Biochemist: What is the target, and where does the binder sit?

Structural biologist: It is a bacterial NUDIX hydrolase, possibly just one domain of it. A 79-residue minibinder lies against a helix, a neighbouring strand and the surrounding loops. Every structure and outcome here is a prediction, with no measured affinity behind it.

Biochemist: The target sequence is: MLIRKAGAIILSSDSSDKVGLIYRTKQKDWSFPKGHIESEESSFEAMIREVVEESGLKVKLLQELPDMNYVDSQGNEVLISMYLVKSMDDNNTFGKSGDDVVEWVKIEEVSEILTYENLKKYYREILPIIFSYKSVQE

The starting binder, our first reference, is: MKLKEVEFQPIDDISGEFDYEEVIEKIDKKIEEISDDDMEYMYFQFDDYALVFVISPKDLYRFRVYEKDGEIKVKLKKR

Computed backbone of the complex, before any changes:
Amino acid sequence: MLIRKAGAIILSSDSSDKVGLIYRTKQKDWSFPKGHIESEESSFEAMIREVVEESGLKVKLLQELPDMNYVDSQGNEVLISMYLVKSMDDNNTFGKSGDDVVEWVKIEEVSEILTYENLKKYYREILPIIFSYKSVQE
Amino acid sequence: MKLKEVEFQPIDDISGEFDYEEVIEKIDKKIEEISDDDMEYMYFQFDDYALVFVISPKDLYRFRVYEKDGEIKVKLKKR
Repeated sequence: MLIRKAGAIILSSDSSDKVGLIYRTKQKDWSFPKGHIESEESSFEAMIREVVEESGLKVKLLQELPDMNYVDSQGNEVLISMYLVKSMDDNNTFGKSGDDVVEWVKIEEVSEILTYENLKKYYREILPIIFSYKSVQE
Repeated sequence: MKLKEVEFQPIDDISGEFDYEEVIEKIDKKIEEISDDDMEYMYFQFDDYALVFVISPKDLYRFRVYEKDGEIKVKLKKR
């Protein structure tokens, strides 16, 4: 009944105001990088693995974010440990696997582009945190 | 929100509890036993240990770095 995942919101490497989103070519949807926590993995380790696999990006940790929690279409509770990270090089794809695409989206446009309502809601709740890092970079 | 006891530093600019050159040397010796690929590294410092991710074009390796009896140890974690 409880599904545990980890994921990240990735800020662009420049002092820019962009977030890296994943377009999943098979599902044809826009989301954050995330996936199941595997055995012997902490949530942090799972987040890094999913970020590398889905984007090829190297990142630094800025802070932990509130967990994302929802019920899936099968009635399972899903709990996603979330992290705010910063890309070290927006163009890096070393270690990326699969056909999914990374797109860098302006912070204020992310909510519109995300496919699912639970993601849009979550993003709006954490947006003030993101803005605190944008002002530091300027 | 405050960060837990996690400090992020790129692998080529480690500042913290462990000697960067010693950590990298020990990890490289273990990596050379299993791969000739080019590698990229990420280093994360926690309170009393570090995690180092070693990335190749097709694999991700995780090392735990810690101190035992005054000596830096690196342990490759299983997937």

What does Leu60→Asp do, in the binder's fifth strand?

Structural biologist: It is predicted to weaken binding. Leucine rests against the target's Arg49, whereas aspartate ends up near the target's Glu53, and the pose shifts. Binder Arg62 gains a salt bridge to target Glu41 but also nears Arg49. Lost packing and like-charge repulsion probably both contribute.

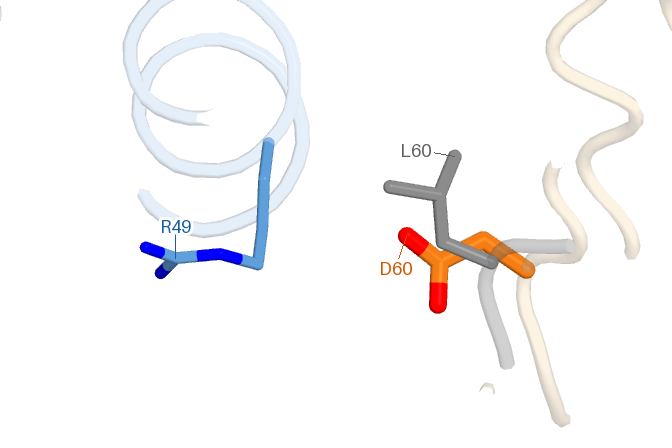
Leu60→Asp beside target Arg49, with the old side chain gray, the new one orange and target residues blue. These views use one predicted model apiece and draw its polar contacts as dashes; some don't hold up in repeat predictions, and the text doesn't count them.

Biochemist: And Phe8→Leu, in the second strand?

Structural biologist: Predicted binding is essentially unchanged, so the reference stays. The ring lies against the target's Val59, Lys60 and Met88, while leucine touches its Leu61 instead. An aromatic side chain seems unnecessary here.

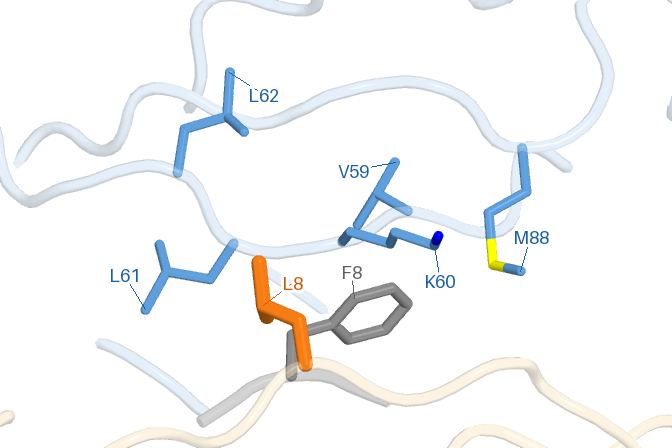
Phe8→Leu with target Val59, Lys60, Leu61 and Met88.

Biochemist: What about Phe53→Gly + Arg79→Lys?

Structural biologist: The modelled interaction gets much weaker, with no reliable placement of the binder. Phe53, in the fourth strand, covers Glu45 and Ile48 on the target helix, whereas the terminal Arg79 only grazes the target. Removing the ring is the likelier cause, though the mutations are not separated.

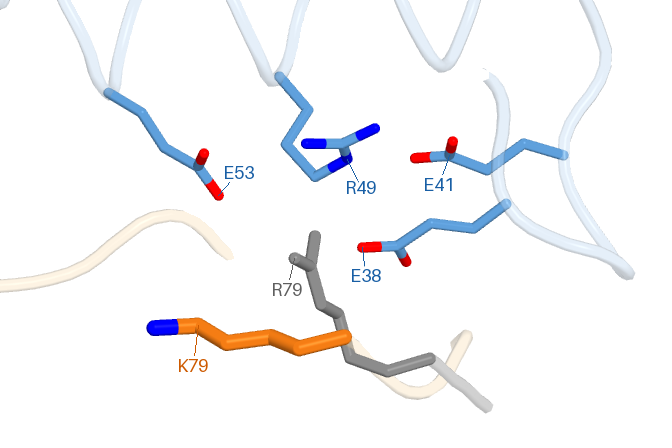
Arg79→Lys with target Glu38, Glu41, Arg49 and Glu53.

Biochemist: How does Met42→Phe fare, in the third strand?

Structural biologist: This mutant is far less likely to bind, by the model. Methionine lies against the target's Lys58, and with phenylalanine no dependable pose emerges. Both are hydrophobic, so perhaps a rigid ring cannot fit where a flexible chain does.

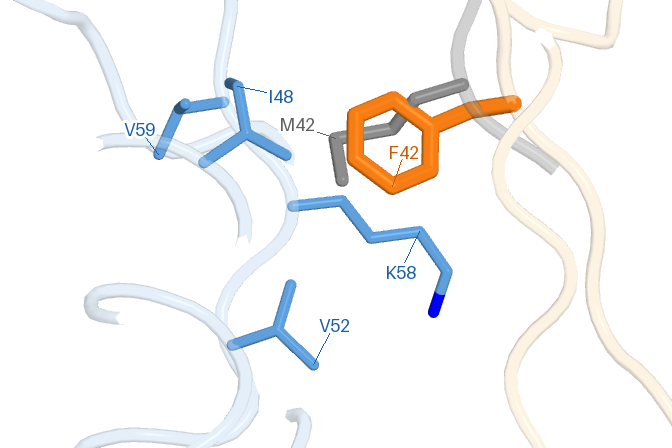
Met42→Phe with target Ile48, Val52, Lys58 and Val59.

Biochemist: Take Phe53→Gln + Leu60→Ile.

Structural biologist: The predicted effect is strongly negative, and the binder's position becomes uncertain. Glutamine replaces the ring over target Glu45 and Ile48 with a polar amide, while isoleucine reshapes the side chain that meets target Arg49. Either could disturb packing on the helix.

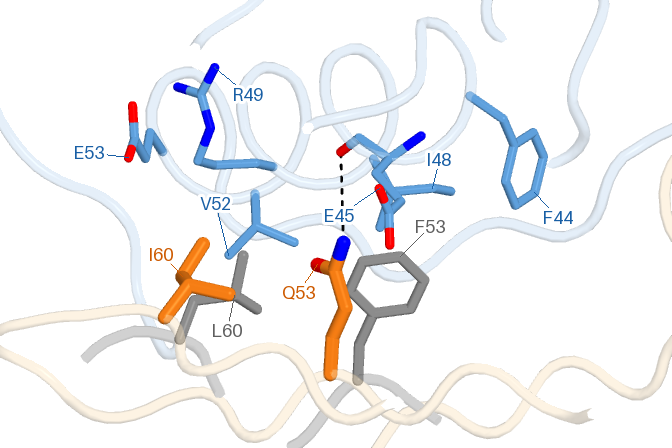
Phe53→Gln + Leu60→Ile with target Glu45, Ile48, Arg49 and Val52.

Biochemist: What of Asp38→Glu + Pro57→Glu, both in loops?

Structural biologist: The pair is predicted to improve binding and becomes the reference. Asp38 hardly reaches the target's Phe94, but the longer glutamate rests against it, and Glu57 keeps the contact proline makes with that ring. The extra reach may help, although neither mutation can be credited alone.

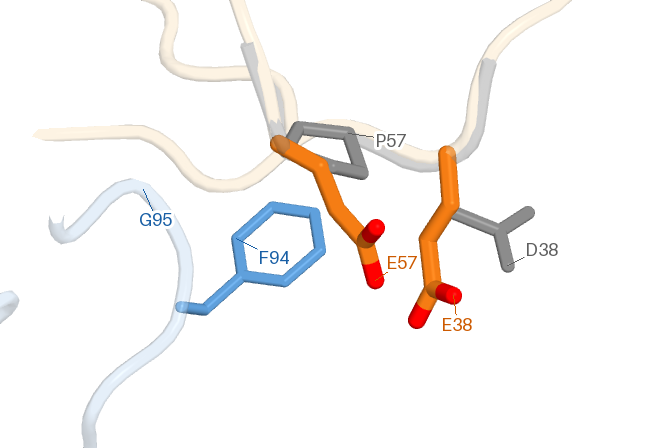
Asp38→Glu + Pro57→Glu with target Phe94 and Gly95.

Biochemist: And Pro10→Asp, in the second strand?

Structural biologist: The modelled interaction gets weaker. Neither residue has a lasting contact with the target, so the cause is unclear. Elsewhere, binder Arg62 trades a hydrogen bond to the backbone of target Glu40 for a salt bridge to Glu41. Proline may help hold the local backbone shape.

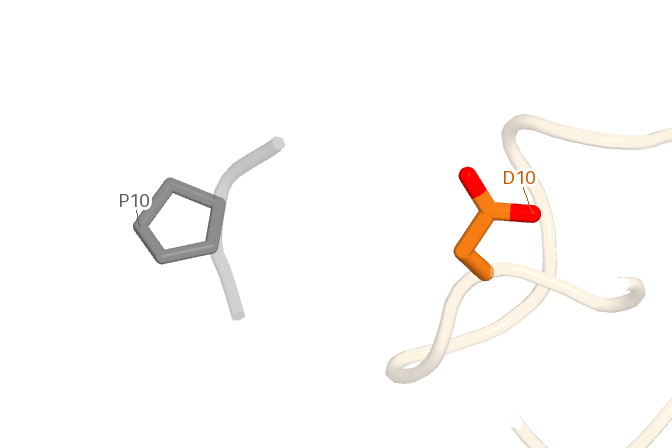
Pro10→Asp, with the old binder overlaid on the new pose and no target residue near enough to draw.

Biochemist: What happens with Phe8→Asp + Phe53→His?

Structural biologist: It is predicted to impair binding severely, leaving no trustworthy pose. In the reference, Phe8 touches target Leu61, and Phe53 covers target Phe44, Glu45 and Ile48. Histidine is aromatic but smaller and more polar, which may suit that patch poorly, though the new charge at position 8 could contribute.

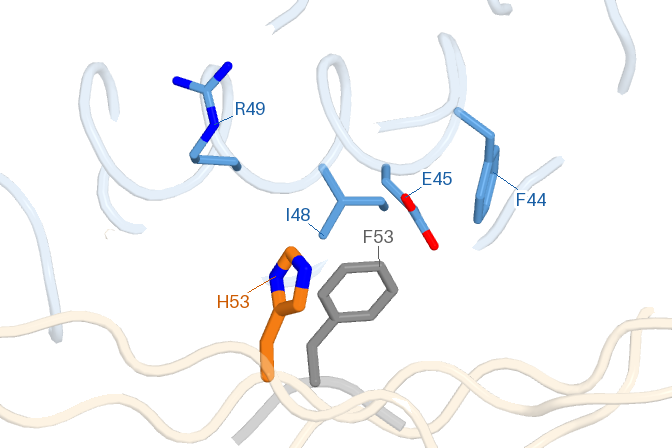
Phe53→His with target Phe44, Glu45, Ile48 and Arg49.

Biochemist: How about Glu38→Tyr + Glu40→Val?

Structural biologist: The model makes binding much less likely. Both glutamates touch the target's Phe94, and binder Glu40, in the third strand, also forms a salt bridge to Lys58 and a hydrogen bond to Asn92. Neither replacement keeps a steady contact, and Arg62 loses its bond to the target backbone. Valine has no polar group to replace the carboxylate, which probably explains part of the loss.

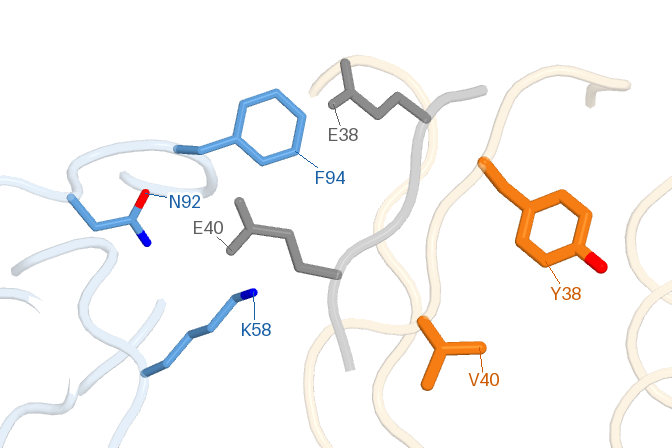
Glu38→Tyr + Glu40→Val with target Lys58, Asn92 and Phe94.

Biochemist: What does Leu60→Trp do?

Structural biologist: Predicted binding weakens sharply. Tryptophan keeps leucine's contacts with target Arg49 and Val52 and adds packing and a hydrogen bond with Glu53, while binder Arg62 pairs with target Glu41. But the pose shifts, suggesting that the bulky ring displaces the binder. Added contacts need not mean a better fit.

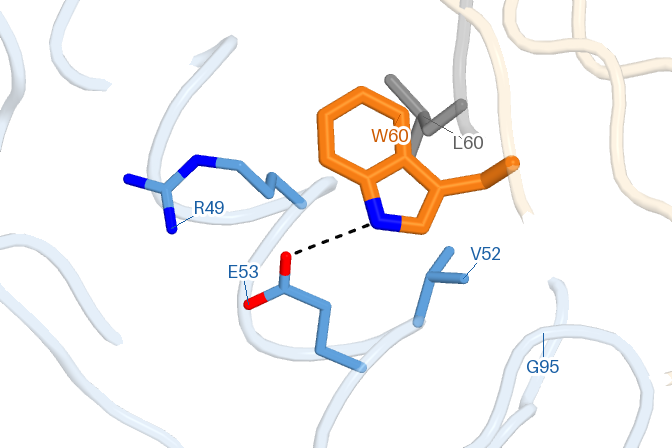
Leu60→Trp with target Arg49, Val52, Glu53 and Gly95.

Biochemist: And swapping charges, with Glu40→Arg + Arg62→Glu?

Structural biologist: The predicted effect is large and negative, and the model cannot settle on a pose. In the reference, binder Glu40 pairs with target Lys58, and binder Arg62 with target Glu45. The swap would put like charges together at both places, a plausible cause.

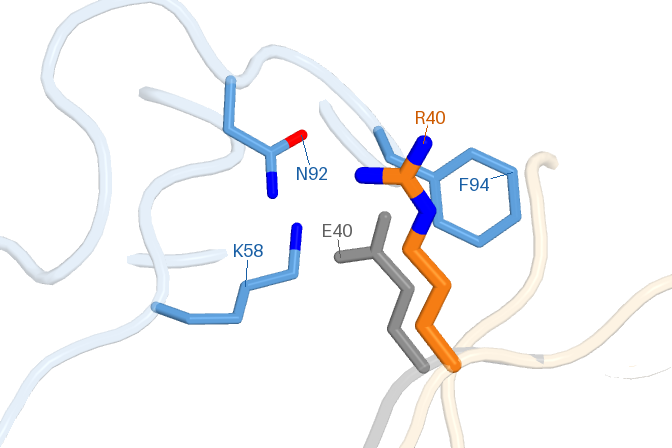
Glu40→Arg, overlaid on the reference pose, with target Lys58, Asn92 and Phe94.

Biochemist: What about Glu7→Ala, in the second strand?

Structural biologist: The modelled interaction gets stronger, and this mutant is the new reference. Glutamate has no persistent contact, and alanine only brushes the target's Val59 and Met88. Nearby, binder Gln9 now rests on target Leu61 and hydrogen-bonds to its backbone, although binder Glu40 loses some packing on Lys58. The small side chain may let this strand settle against the target's.

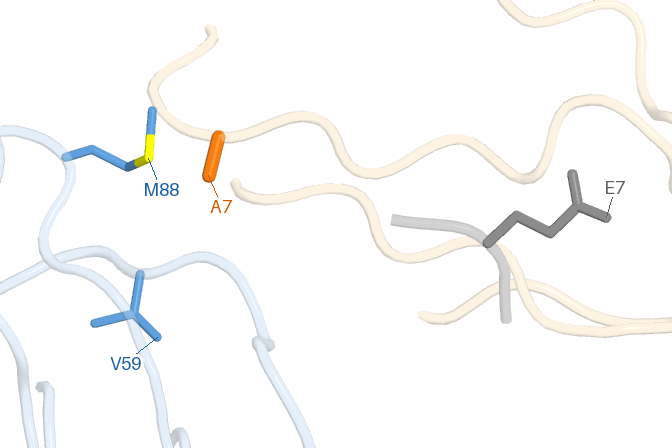
Glu7→Ala, with the old binder overlaid on the new pose, beside target Val59 and Met88.

Biochemist: How does Phe8→Lys + Gly16→Lys come out?

Structural biologist: It is predicted to strengthen binding, and both lysines carry forward into the reference. Their own contacts don't explain it: position 8 just skims target Lys60 before and after, and loop position 16 has no steady partner. Elsewhere, binder Ile11 gains target Leu61, and binder Lys77 takes over from Arg62 in bonding to the backbone of target Glu40. Phe53 loses touch with target Phe44.

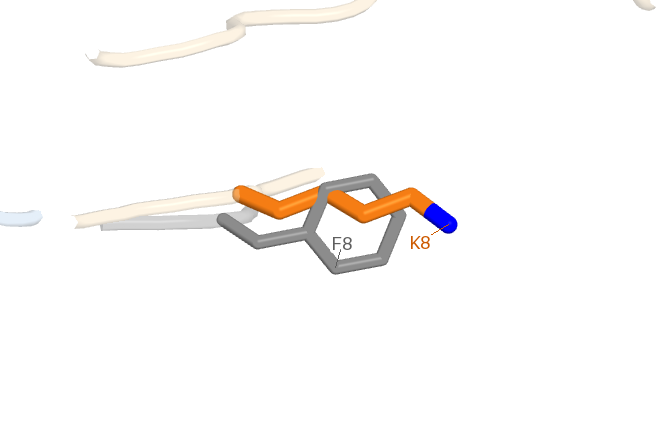
Phe8→Lys, with no target residue near enough to draw.

Biochemist: Consider Met42→Gln + Phe53→Tyr.

Structural biologist: By the model, this mutant is far less likely to bind. It takes a different pose: Gln42 hydrogen-bonds to target Trp30 and the backbone of Lys28, while Tyr53 lies against Trp30, Glu103 and Ile113. The old contacts with Lys58, Glu45 and Ile48 are gone. Both mutations add polarity, which the original site may tolerate poorly.

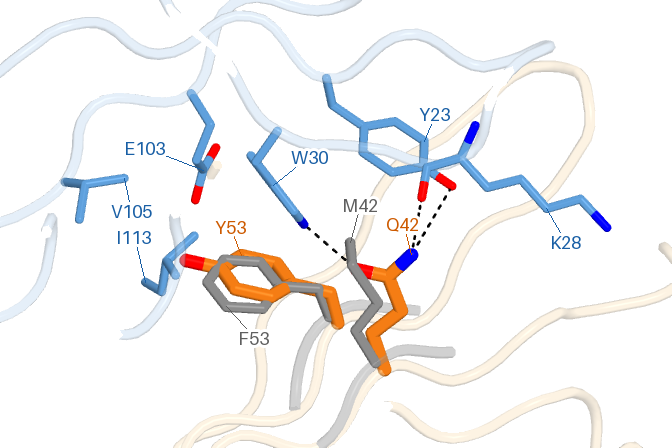
Met42→Gln + Phe53→Tyr, with the old binder overlaid on the new pose, beside target Lys28, Trp30, Glu103 and Ile113.

Biochemist: And Lys8→Tyr + Glu40→Ile?

Structural biologist: The predicted effect is negative. Tyr8 loses lysine's faint contact with target Lys60. Ile40 lies against target Lys58 and Phe94 but cannot make the salt bridge or the hydrogen bond to Asn92. Binder Ser56 and Glu57 gain backbone bonds to target Gly95, apparently not enough to compensate, and Arg62 approaches the like-charged target Arg49.

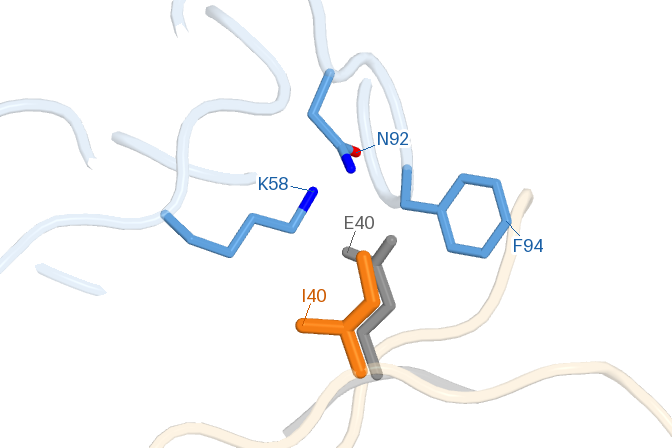
Glu40→Ile with target Lys58, Asn92 and Phe94.

Biochemist: What about Glu57→Arg + Arg62→Gln?

Structural biologist: That pair is predicted to impair binding. Position 57 stays against target Phe94 despite its reversed charge. In the fifth strand, neutral Gln62 gives up the salt bridge to target Glu45 and makes only glancing contact with it and Glu41. The lost charge pair is the likelier reason, though it is not isolated.

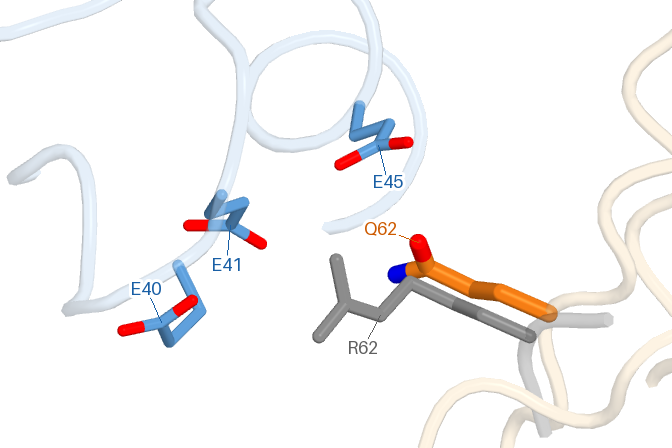
Arg62→Gln with target Glu40, Glu41 and Glu45.

Biochemist: What does Met42→Ser + Phe53→Ala do?

Structural biologist: Modelled binding becomes much weaker, and no convincing pose remains. Serine and alanine are probably too short to replace methionine against target Lys58 and phenylalanine against Glu45 and Ile48, which would leave gaps in the middle of the interface.

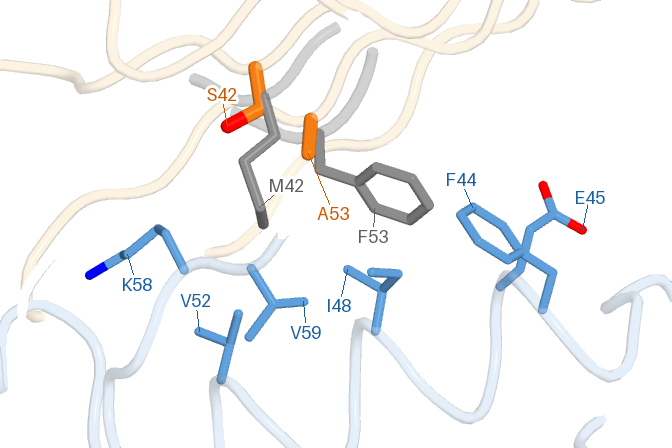
Met42→Ser + Phe53→Ala, overlaid on the reference pose, with target Glu45, Ile48, Val52 and Lys58.

Biochemist: And Ala7→Glu?

Structural biologist: This reversal is predicted to weaken binding. Glutamate packs against the target's Lys60 and Met88, which alanine merely brushes, while Phe53 regains target Phe44 and Arg62 its backbone bond. Those contacts don't account for the outcome, but the preference for alanine now holds in both directions.

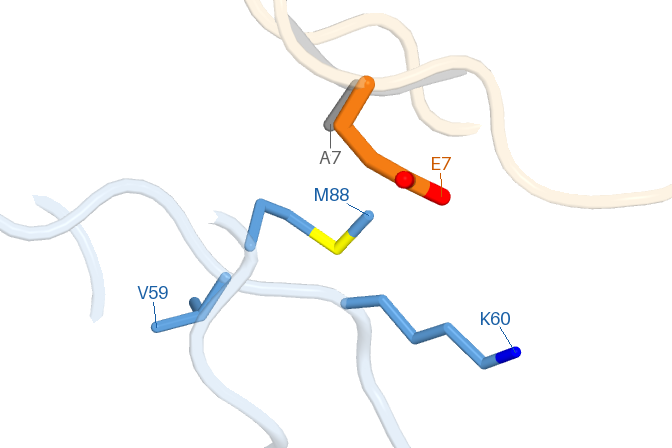
Ala7→Glu with target Val59, Lys60 and Met88.

Biochemist: What happens with Glu40→Phe?

Structural biologist: The modelled interaction gets far weaker. The ring rests on target Lys58 and Phe94, but the salt bridge and the hydrogen bond to Asn92 disappear. Binder Glu38 and Leu51 gain packing, while Val6, Gln9 and Ile11 lose packing on target Lys58, Lys60 and Leu61, respectively. As a single mutation, it suggests that hydrophobic contact cannot substitute for the carboxylate.

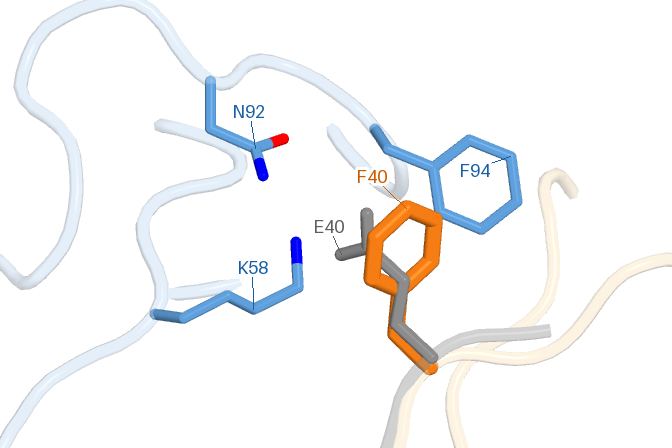
Glu40→Phe with target Lys58, Asn92 and Phe94.

Biochemist: Which design is best overall?

Structural biologist: The one carrying Glu7→Ala + Phe8→Lys + Gly16→Lys + Asp38→Glu + Pro57→Glu. It is predicted to bind far more strongly than the start, and the model is confident of its interface.

Its sequence is: MKLKEVAKQPIDDISKEFDYEEVIEKIDKKIEEISDDEMEYMYFQFDDYALVFVISEKDLYRFRVYEKDGEIKVKLKKR

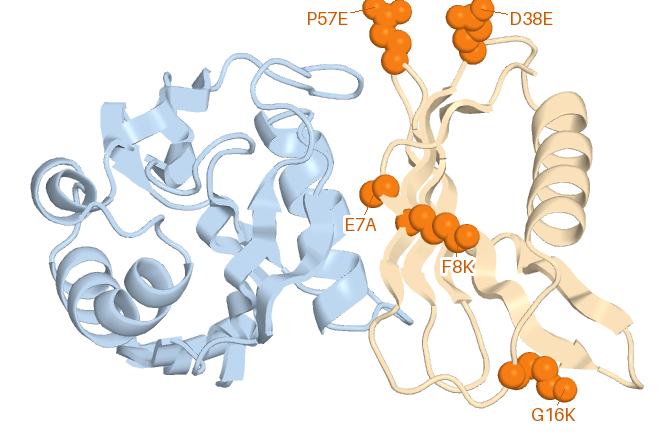
The whole final complex, with the target pale blue, the binder pale orange and side chains that differ from the start as orange spheres.

Biochemist: So what does this target want from a binder?

Structural biologist: The predictions favor a closely fitted hydrophobic centre. The binder's Phe44, Phe46, Leu51, Phe53, Ile55 and Leu60 cover the target helix from Phe44 to Val52, and flexible Met42 lies against target Lys58. Leucine at position 60 does better than aspartate or tryptophan. Every mutant replacing Phe53 fares far worse, though each carries another mutation.

Around that centre, the model favors matched charges: binder Glu40 facing target Lys58 and Asn92, and Arg62 with Lys77 facing target Glu45. At the edges, it prefers glutamates at positions 38 and 57 near target Phe94, proline at position 10, and a small alanine at position 7, with Gln9 bonding to the backbone of target Leu61. The lysines at positions 8 and 16 are favored as a pair, for unclear reasons.

The predictions argue against bulky rings at positions 42 and 60, shrinking the central side chains or making them polar, and removing or reversing the paired charges, even when a replacement adds contacts of its own.